The starting design was a 63-residue minibinder that laid two helices against a largely helical surface on the NTR domain of venom factor from Crotalus adamanteus. All structures and binding effects described here were computed, not measured, and may be mistaken.

Target sequence: CSLLNQQKKIDLQLRIQKACEPNVDYVYKAKLLRIEEKDASDIYVMDVLEVIKGGTDRNPQAKPRQYVSQRKCQEALNLKVNNDYLIWGLSSDLWHKKDEISYLITRNTWIERWPNEDECQDEEFQNLCNDFTQLSNTLTIFGC

Starting binder sequence: GNDAGLSPAERKRRRFNRYLIRKSKRYIRKFRRLIRAGSPDAARYRRLTKRLKRLIRSLKAQQ

Structure prediction before any mutation:
């Protein structure tokens, strides 16, 4: 249930460096729409709001995407419906079935809460929100 | 640069910001050339140029 050091403060350069690692297949801003609990797993249904780095999934914004995690990881992940997240991961975490693409949440998945619009106007979150926006601008304009 | 009294981490951050500023300026020049040449994507390049100018402004404010 390991998330990469999401609570550890890192600077913009390091965020860009990590997001641009060759094994990172996708980088999104995504909103958690709902959580569907299954026997051994949880399905987090995400609306991809921004494609910061595109990869194997050719059209991640066509419809909400299912992110699948083990039930035992629910407490550690602590994801909340209607929150936005910066999320990235590996191509090996994508599972193709027929017309659907599902994303596994693994130890290689980066998930970090993206403060909401009101929070970004607050001095406490302004720097983080600026870093996320600059990450998005840097990758979408320049690539890696 | 004006590095006197800066920590190693502050010097690294300023160096990276200068790199991004230089890169952004190069892309703005590239987009201006494409717009002048009559690119069918001129509107997109104008929007990207505006975004890059904002990025430069933000990076300079952090110096």
């Amino acid at each position: 249930c390991s998330l990469l050091n999401q609570q550890k403060k890192i600077d913009l350069q390091l965020r860009i460096q990590k997001a641009c690692e060759p094994n990172v297949d996708y980088v999104y801003k995504a909103k958690l729409l709902r959580i569907e609990e299954k026997d051994a797993s949880d399905i987090y249904v995400m609306d991809v709001l921004e494609v910061i780095k595109g990869g194997t999934d050719r059209n991640p914004q066509a419809k909400p995407r299912q992110y699948v995690s083990q039930r035992k990881c629910q407490e550690a992940l602590n994801l909340k419906v209607n929150n936005d997240y910066l999320i990235w991961g590996l191509s090996s975490d994508l599972w193709h079935k027929k017309d659907e693409i599902s994303y596994l949440i693994t130890r290689n998945t980066w998930i970090e809460r993206w403060p909401n619009e009101d929070e970004c106007q607050d001095e406490e979150f302004q720097n983080l929100c600026n870093d996320f926006t600059q990450l998005s601008n840097t990758l979408t304009i320049f690539g890696c | 640069g004006n590095d006197a009294g800066l920590s190693p981490a502050e010097r690294k951050r300023r160096r990276f910001n200068r790199y991004l500023i230089r890169k952004s300026k190069r892309y703005i020049r590239k987009f201006r050339r494409l717009i002048r040449a009559g690119s069918p994507d001129a509107a997109r390049y104008r929007r990207l140029t505006k975004r890059l100018k904002r990025l430069i402004r933000s990076l300079k404010a952090q110096q």

On binder helix 1, F16 rested against target Q13 and I16, while K23 and Y27 met target F142. On helix 2, L52 covered target I141 and F142, and R51 lay along target I141 and hydrogen-bonded to N137 and T140. Binder L55 and S58 both reached target Q134, the serine through a hydrogen bond.

## Step 1: S58T

The helix 2 mutation S58T was slightly favored by the calculation and gave the new working design. Threonine, which adds a methyl group to serine, gave up the hydrogen bond to target Q134 and only grazed N130 and Q134. These contacts did not explain the small gain.

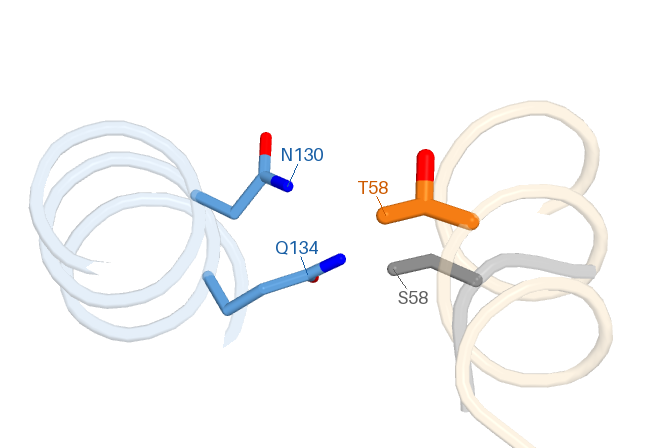
Binder S58T near target N130 and Q134, with the old side chain in gray, the new one in orange and target residues in blue. Throughout, dashed lines are the polar contacts of just the one model drawn; the description keeps to bonds found in a majority of the models.

## Step 2: S24D

Predicted affinity was lower with S24D in helix 1, and serine was retained. Both side chains lay at the margin of target F142. Binder L48 gained contact with target I141, but binder L52 lost F142. A carboxylate may be costly so close to nonpolar residues, where it has less access to water.

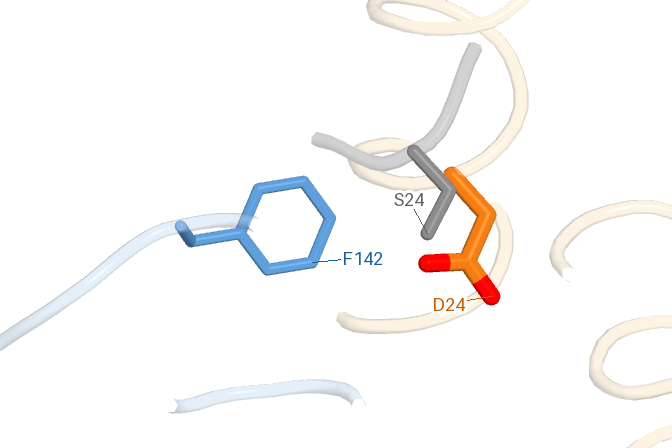
Binder S24D beside target F142.

## Step 3: F16M

With F16M in helix 1, the modelled interface deteriorated, and the mutation was dropped. Phenylalanine had spanned target L12, Q13 and I16, whereas methionine could not be placed reliably. The flexible chain may have settled poorly on this patch, although its uncertain position left the cause open.

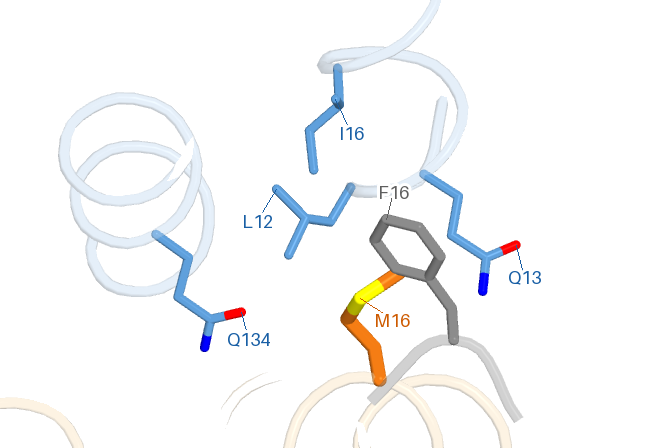
Binder F16M with target L12, Q13, I16 and Q134.

## Step 4: L48Y

The helix 2 mutation L48Y gave much higher predicted affinity and entered the working design. Leucine had scarcely reached target I141, while tyrosine lay against both T140 and I141. Binder F31 also came onto target I141, although binder R51 lost its hydrogen bond to T140. The larger, flat side chain probably covered nonpolar surface that leucine had left exposed, outweighing the lost bond.

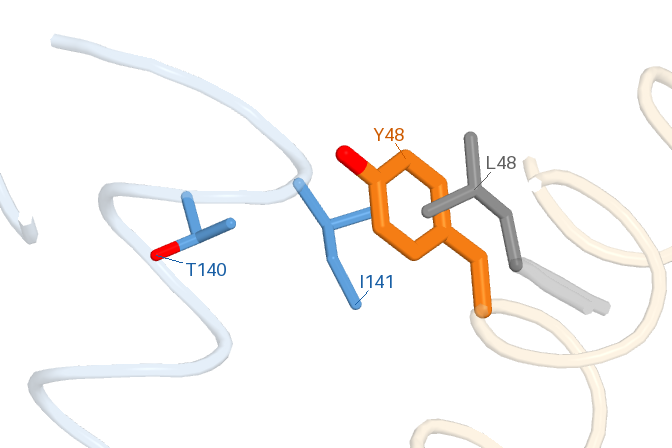
Binder L48Y with target T140 and I141.

## Step 5: L52V

The calculation disfavored L52V in helix 2, so leucine stayed. Valine still met target I141 and F142, and binder L55 gained contact with F142. However, binder Y48 lost target T140, and a salt bridge between binder R13 and target D131 disappeared. Valine is shorter and less suited to helices, so it may have reached the same partners with a poorer overall fit.

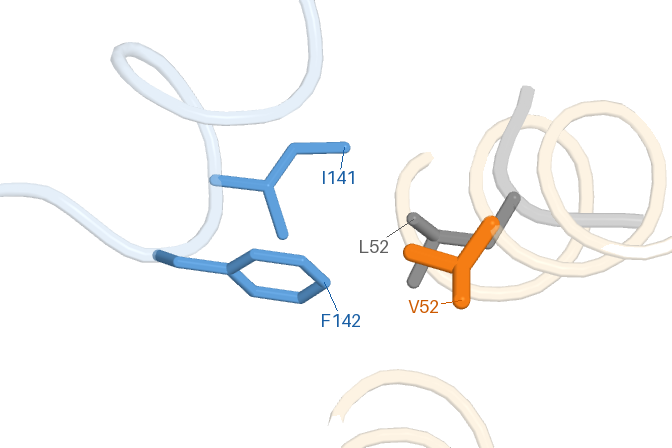
Binder L52V with target I141 and F142.

## Step 6: R13K

Predicted affinity was essentially unchanged by R13K in helix 1, which was not adopted. Arginine had formed the salt bridge with target D131, whereas lysine merely brushed N127. Binder R51 and L55 gained contacts with target T140 and N137, respectively, and binder Y48 lost T140. Keeping the positive charge did not keep the ion pair, whose loss appeared either minor or compensated.

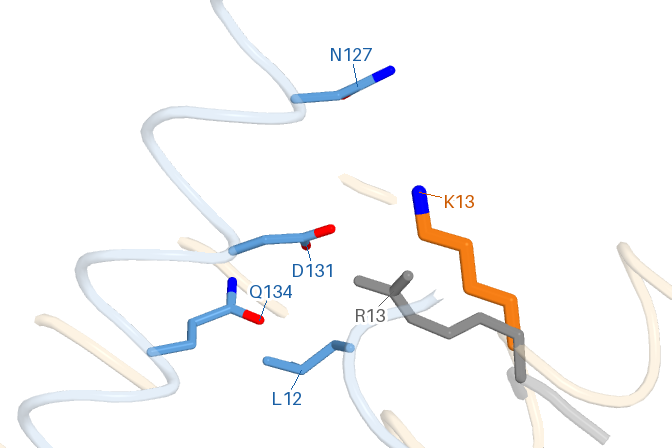
Binder R13K with target L12, N127, D131 and Q134.

## Step 7: Y27R

The modelled interface deteriorated with Y27R in helix 1, and the working design kept tyrosine. Arginine preserved the contact with target F142 and added a hydrogen bond to the backbone of I141. Binder R51 meanwhile left target I141, meeting T140 and hydrogen-bonding to S136. The new bonds apparently could not make up for losing an aromatic ring beside the target's phenylalanine.

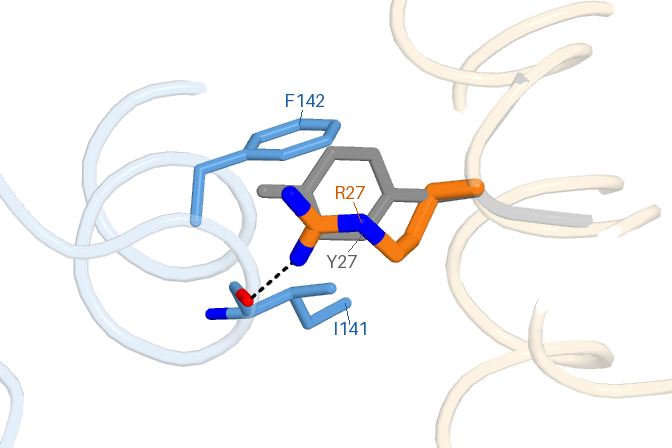
Binder Y27R with target I141 and F142.

## Step 8: Y27E

At the same position, Y27E gave much lower predicted affinity and was discarded. Glutamate, like tyrosine, contacted target F142, while binder R51 replaced Y48 against target T140. Since both charges were disfavored, this site probably preferred a neutral ring. Glutamate may have fared worse than arginine because it offers less nonpolar surface and its carboxylate is especially costly to strip of water.

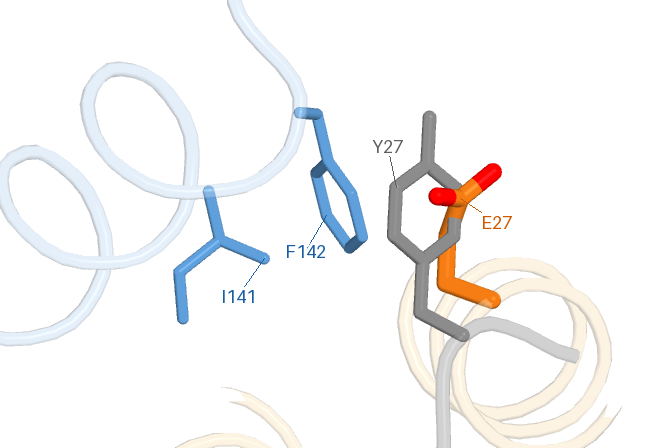
Binder Y27E with target I141 and F142.

## Step 9: T58S

The reversion T58S was neither favored nor disfavored by the calculation, and threonine remained. In the working design, T58 now rested against target N130; serine exchanged this for the original hydrogen bond to Q134. Binder R51 also gained a hydrogen bond to target S136 and contact with T140. Together with step 1, this suggested that any preference for threonine was marginal.

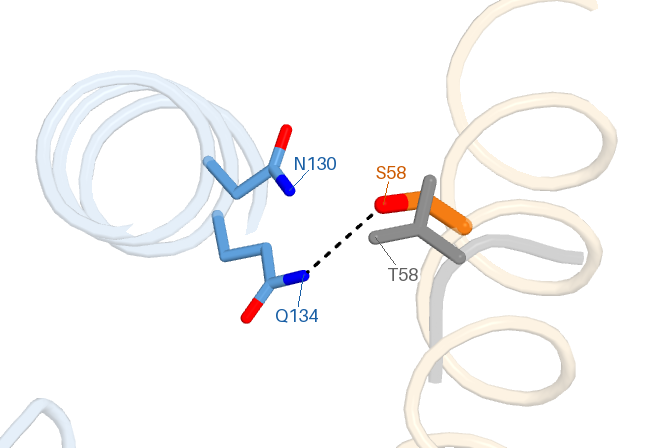
Binder T58S with target N130 and Q134.

## Step 10: F16L

The mutation F16L left predicted affinity about the same and was not carried forward. Leucine only skimmed target L12, where phenylalanine had covered L12, Q13 and I16. Elsewhere, binder R13 gained packing and a hydrogen bond with target N127, binder L20 replaced L55 at target Q134, and binder Y48 lost target T140. The new contacts may have offset the losses, so the ring seemed replaceable, though not by methionine.

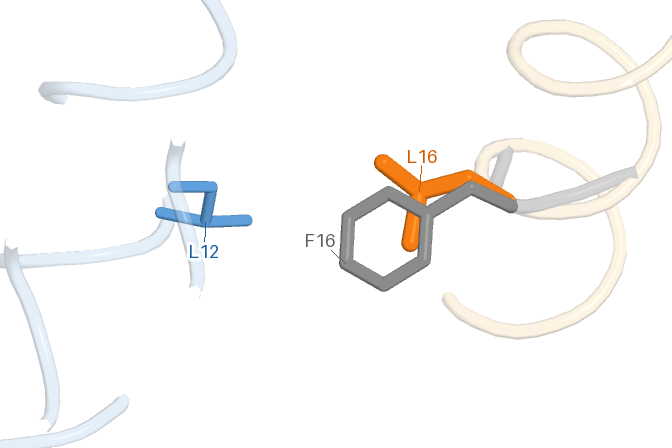
Binder F16L near target L12, with the old binder superimposed on the new pose.

## Step 11: L55M

With L55M in helix 2, the modelled interface improved greatly, and the mutation joined the working design. Leucine had contacted only target Q134, whereas methionine also extended to N137 and F142. Binder R51 gained a hydrogen bond to target S136. The longer, unbranched side chain probably followed the target helix more closely, reaching an aromatic ring of the kind that methionine's polarizable thioether suits.

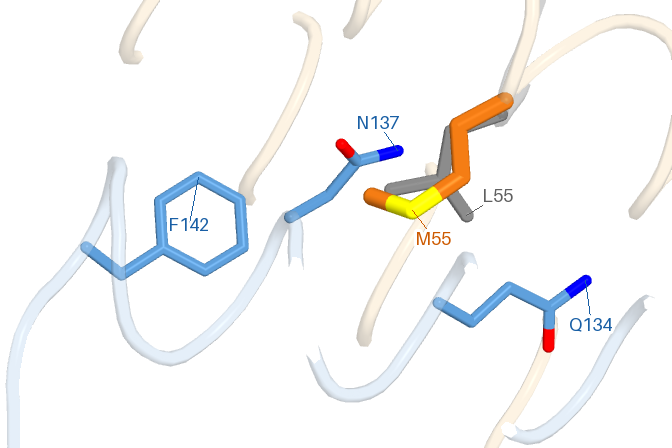
Binder L55M with target Q134, N137 and F142.

## Step 12: K60R

The calculation was indifferent to K60R, near the end of helix 2, and lysine was kept. Neither side chain made a persistent contact with the target, consistent with a conservative exchange outside the interface. Binder R51 lost its packing against target N137 without evident cost.

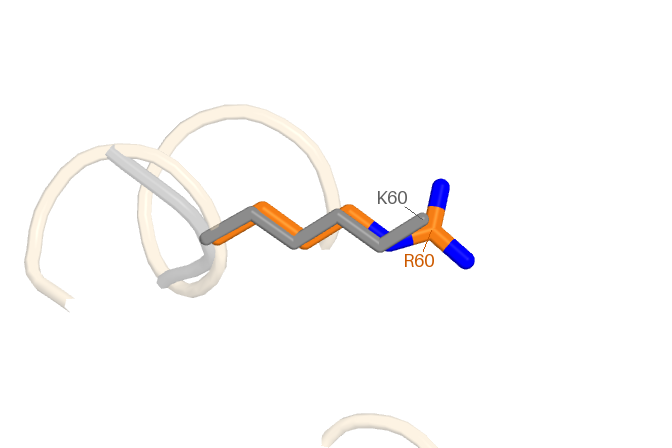
Binder K60R, with no target residue near enough to be shown.

## Step 13: Y48F

Predicted affinity held roughly level with Y48F, and tyrosine stayed in the working design. Phenylalanine covered target T140 and I141 as tyrosine had, while binder R51 shifted its packing from target N137 to T140. Because the hydroxyl was dispensable, the gain in step 4 most likely came from the ring.

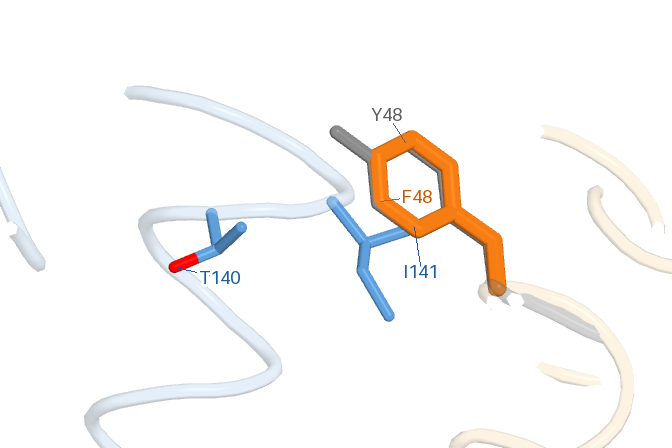
Binder Y48F with target T140 and I141.

## Step 14: F16Y

The modelled interface neither improved nor deteriorated appreciably with F16Y, so phenylalanine was retained. Both rings lay across target L12, Q13 and I16. The patch appeared to accommodate the added hydroxyl without benefiting from it.

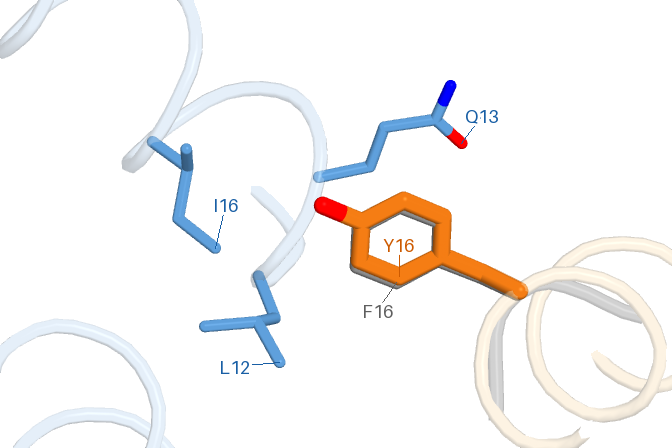
Binder F16Y with target L12, Q13 and I16.

## Final design and target preferences

The best design overall carried S58T, L48Y and L55M. Its interface was modelled with confidence, and its predicted affinity was much higher than that of the starting design.

Final binder sequence: GNDAGLSPAERKRRRFNRYLIRKSKRYIRKFRRLIRAGSPDAARYRRYTKRLKRMIRTLKAQQ

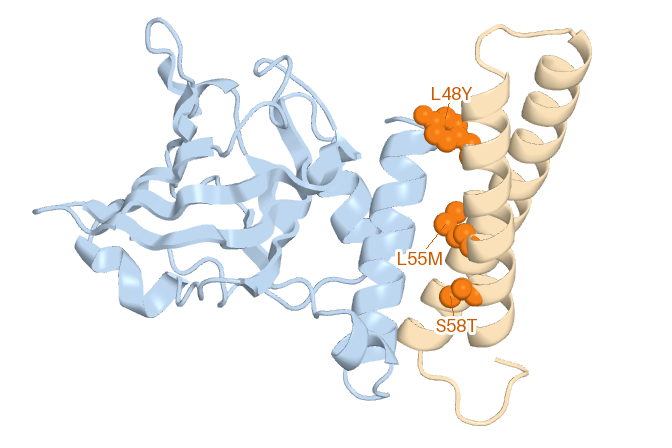
The whole final complex, with the target in pale blue, the binder in pale orange and side chains that differ from the start as orange spheres.

Above all, the predictions favored broad nonpolar coverage around target I141 and F142. On the binder, this meant an aromatic ring at 48, methionine at 55, leucine rather than valine at 52 and tyrosine at 27, with K23 and F31 lining the same patch. At a second patch, formed by target L12, Q13 and I16, binder position 16 accepted phenylalanine or tyrosine and tolerated leucine.

Polar contacts surrounded these patches. Binder R51 hydrogen-bonded to target S136 and N137, and binder K12 and R13 formed salt bridges with target D11 and D131, respectively. Of these three binder residues only R13 was varied, and conservative exchanges there and at 58 and 60 mattered little. The calculation argued against methionine at binder position 16, a shorter side chain at 52, and new charges beside target F142, whether aspartate at binder position 24 or arginine and especially glutamate at 27.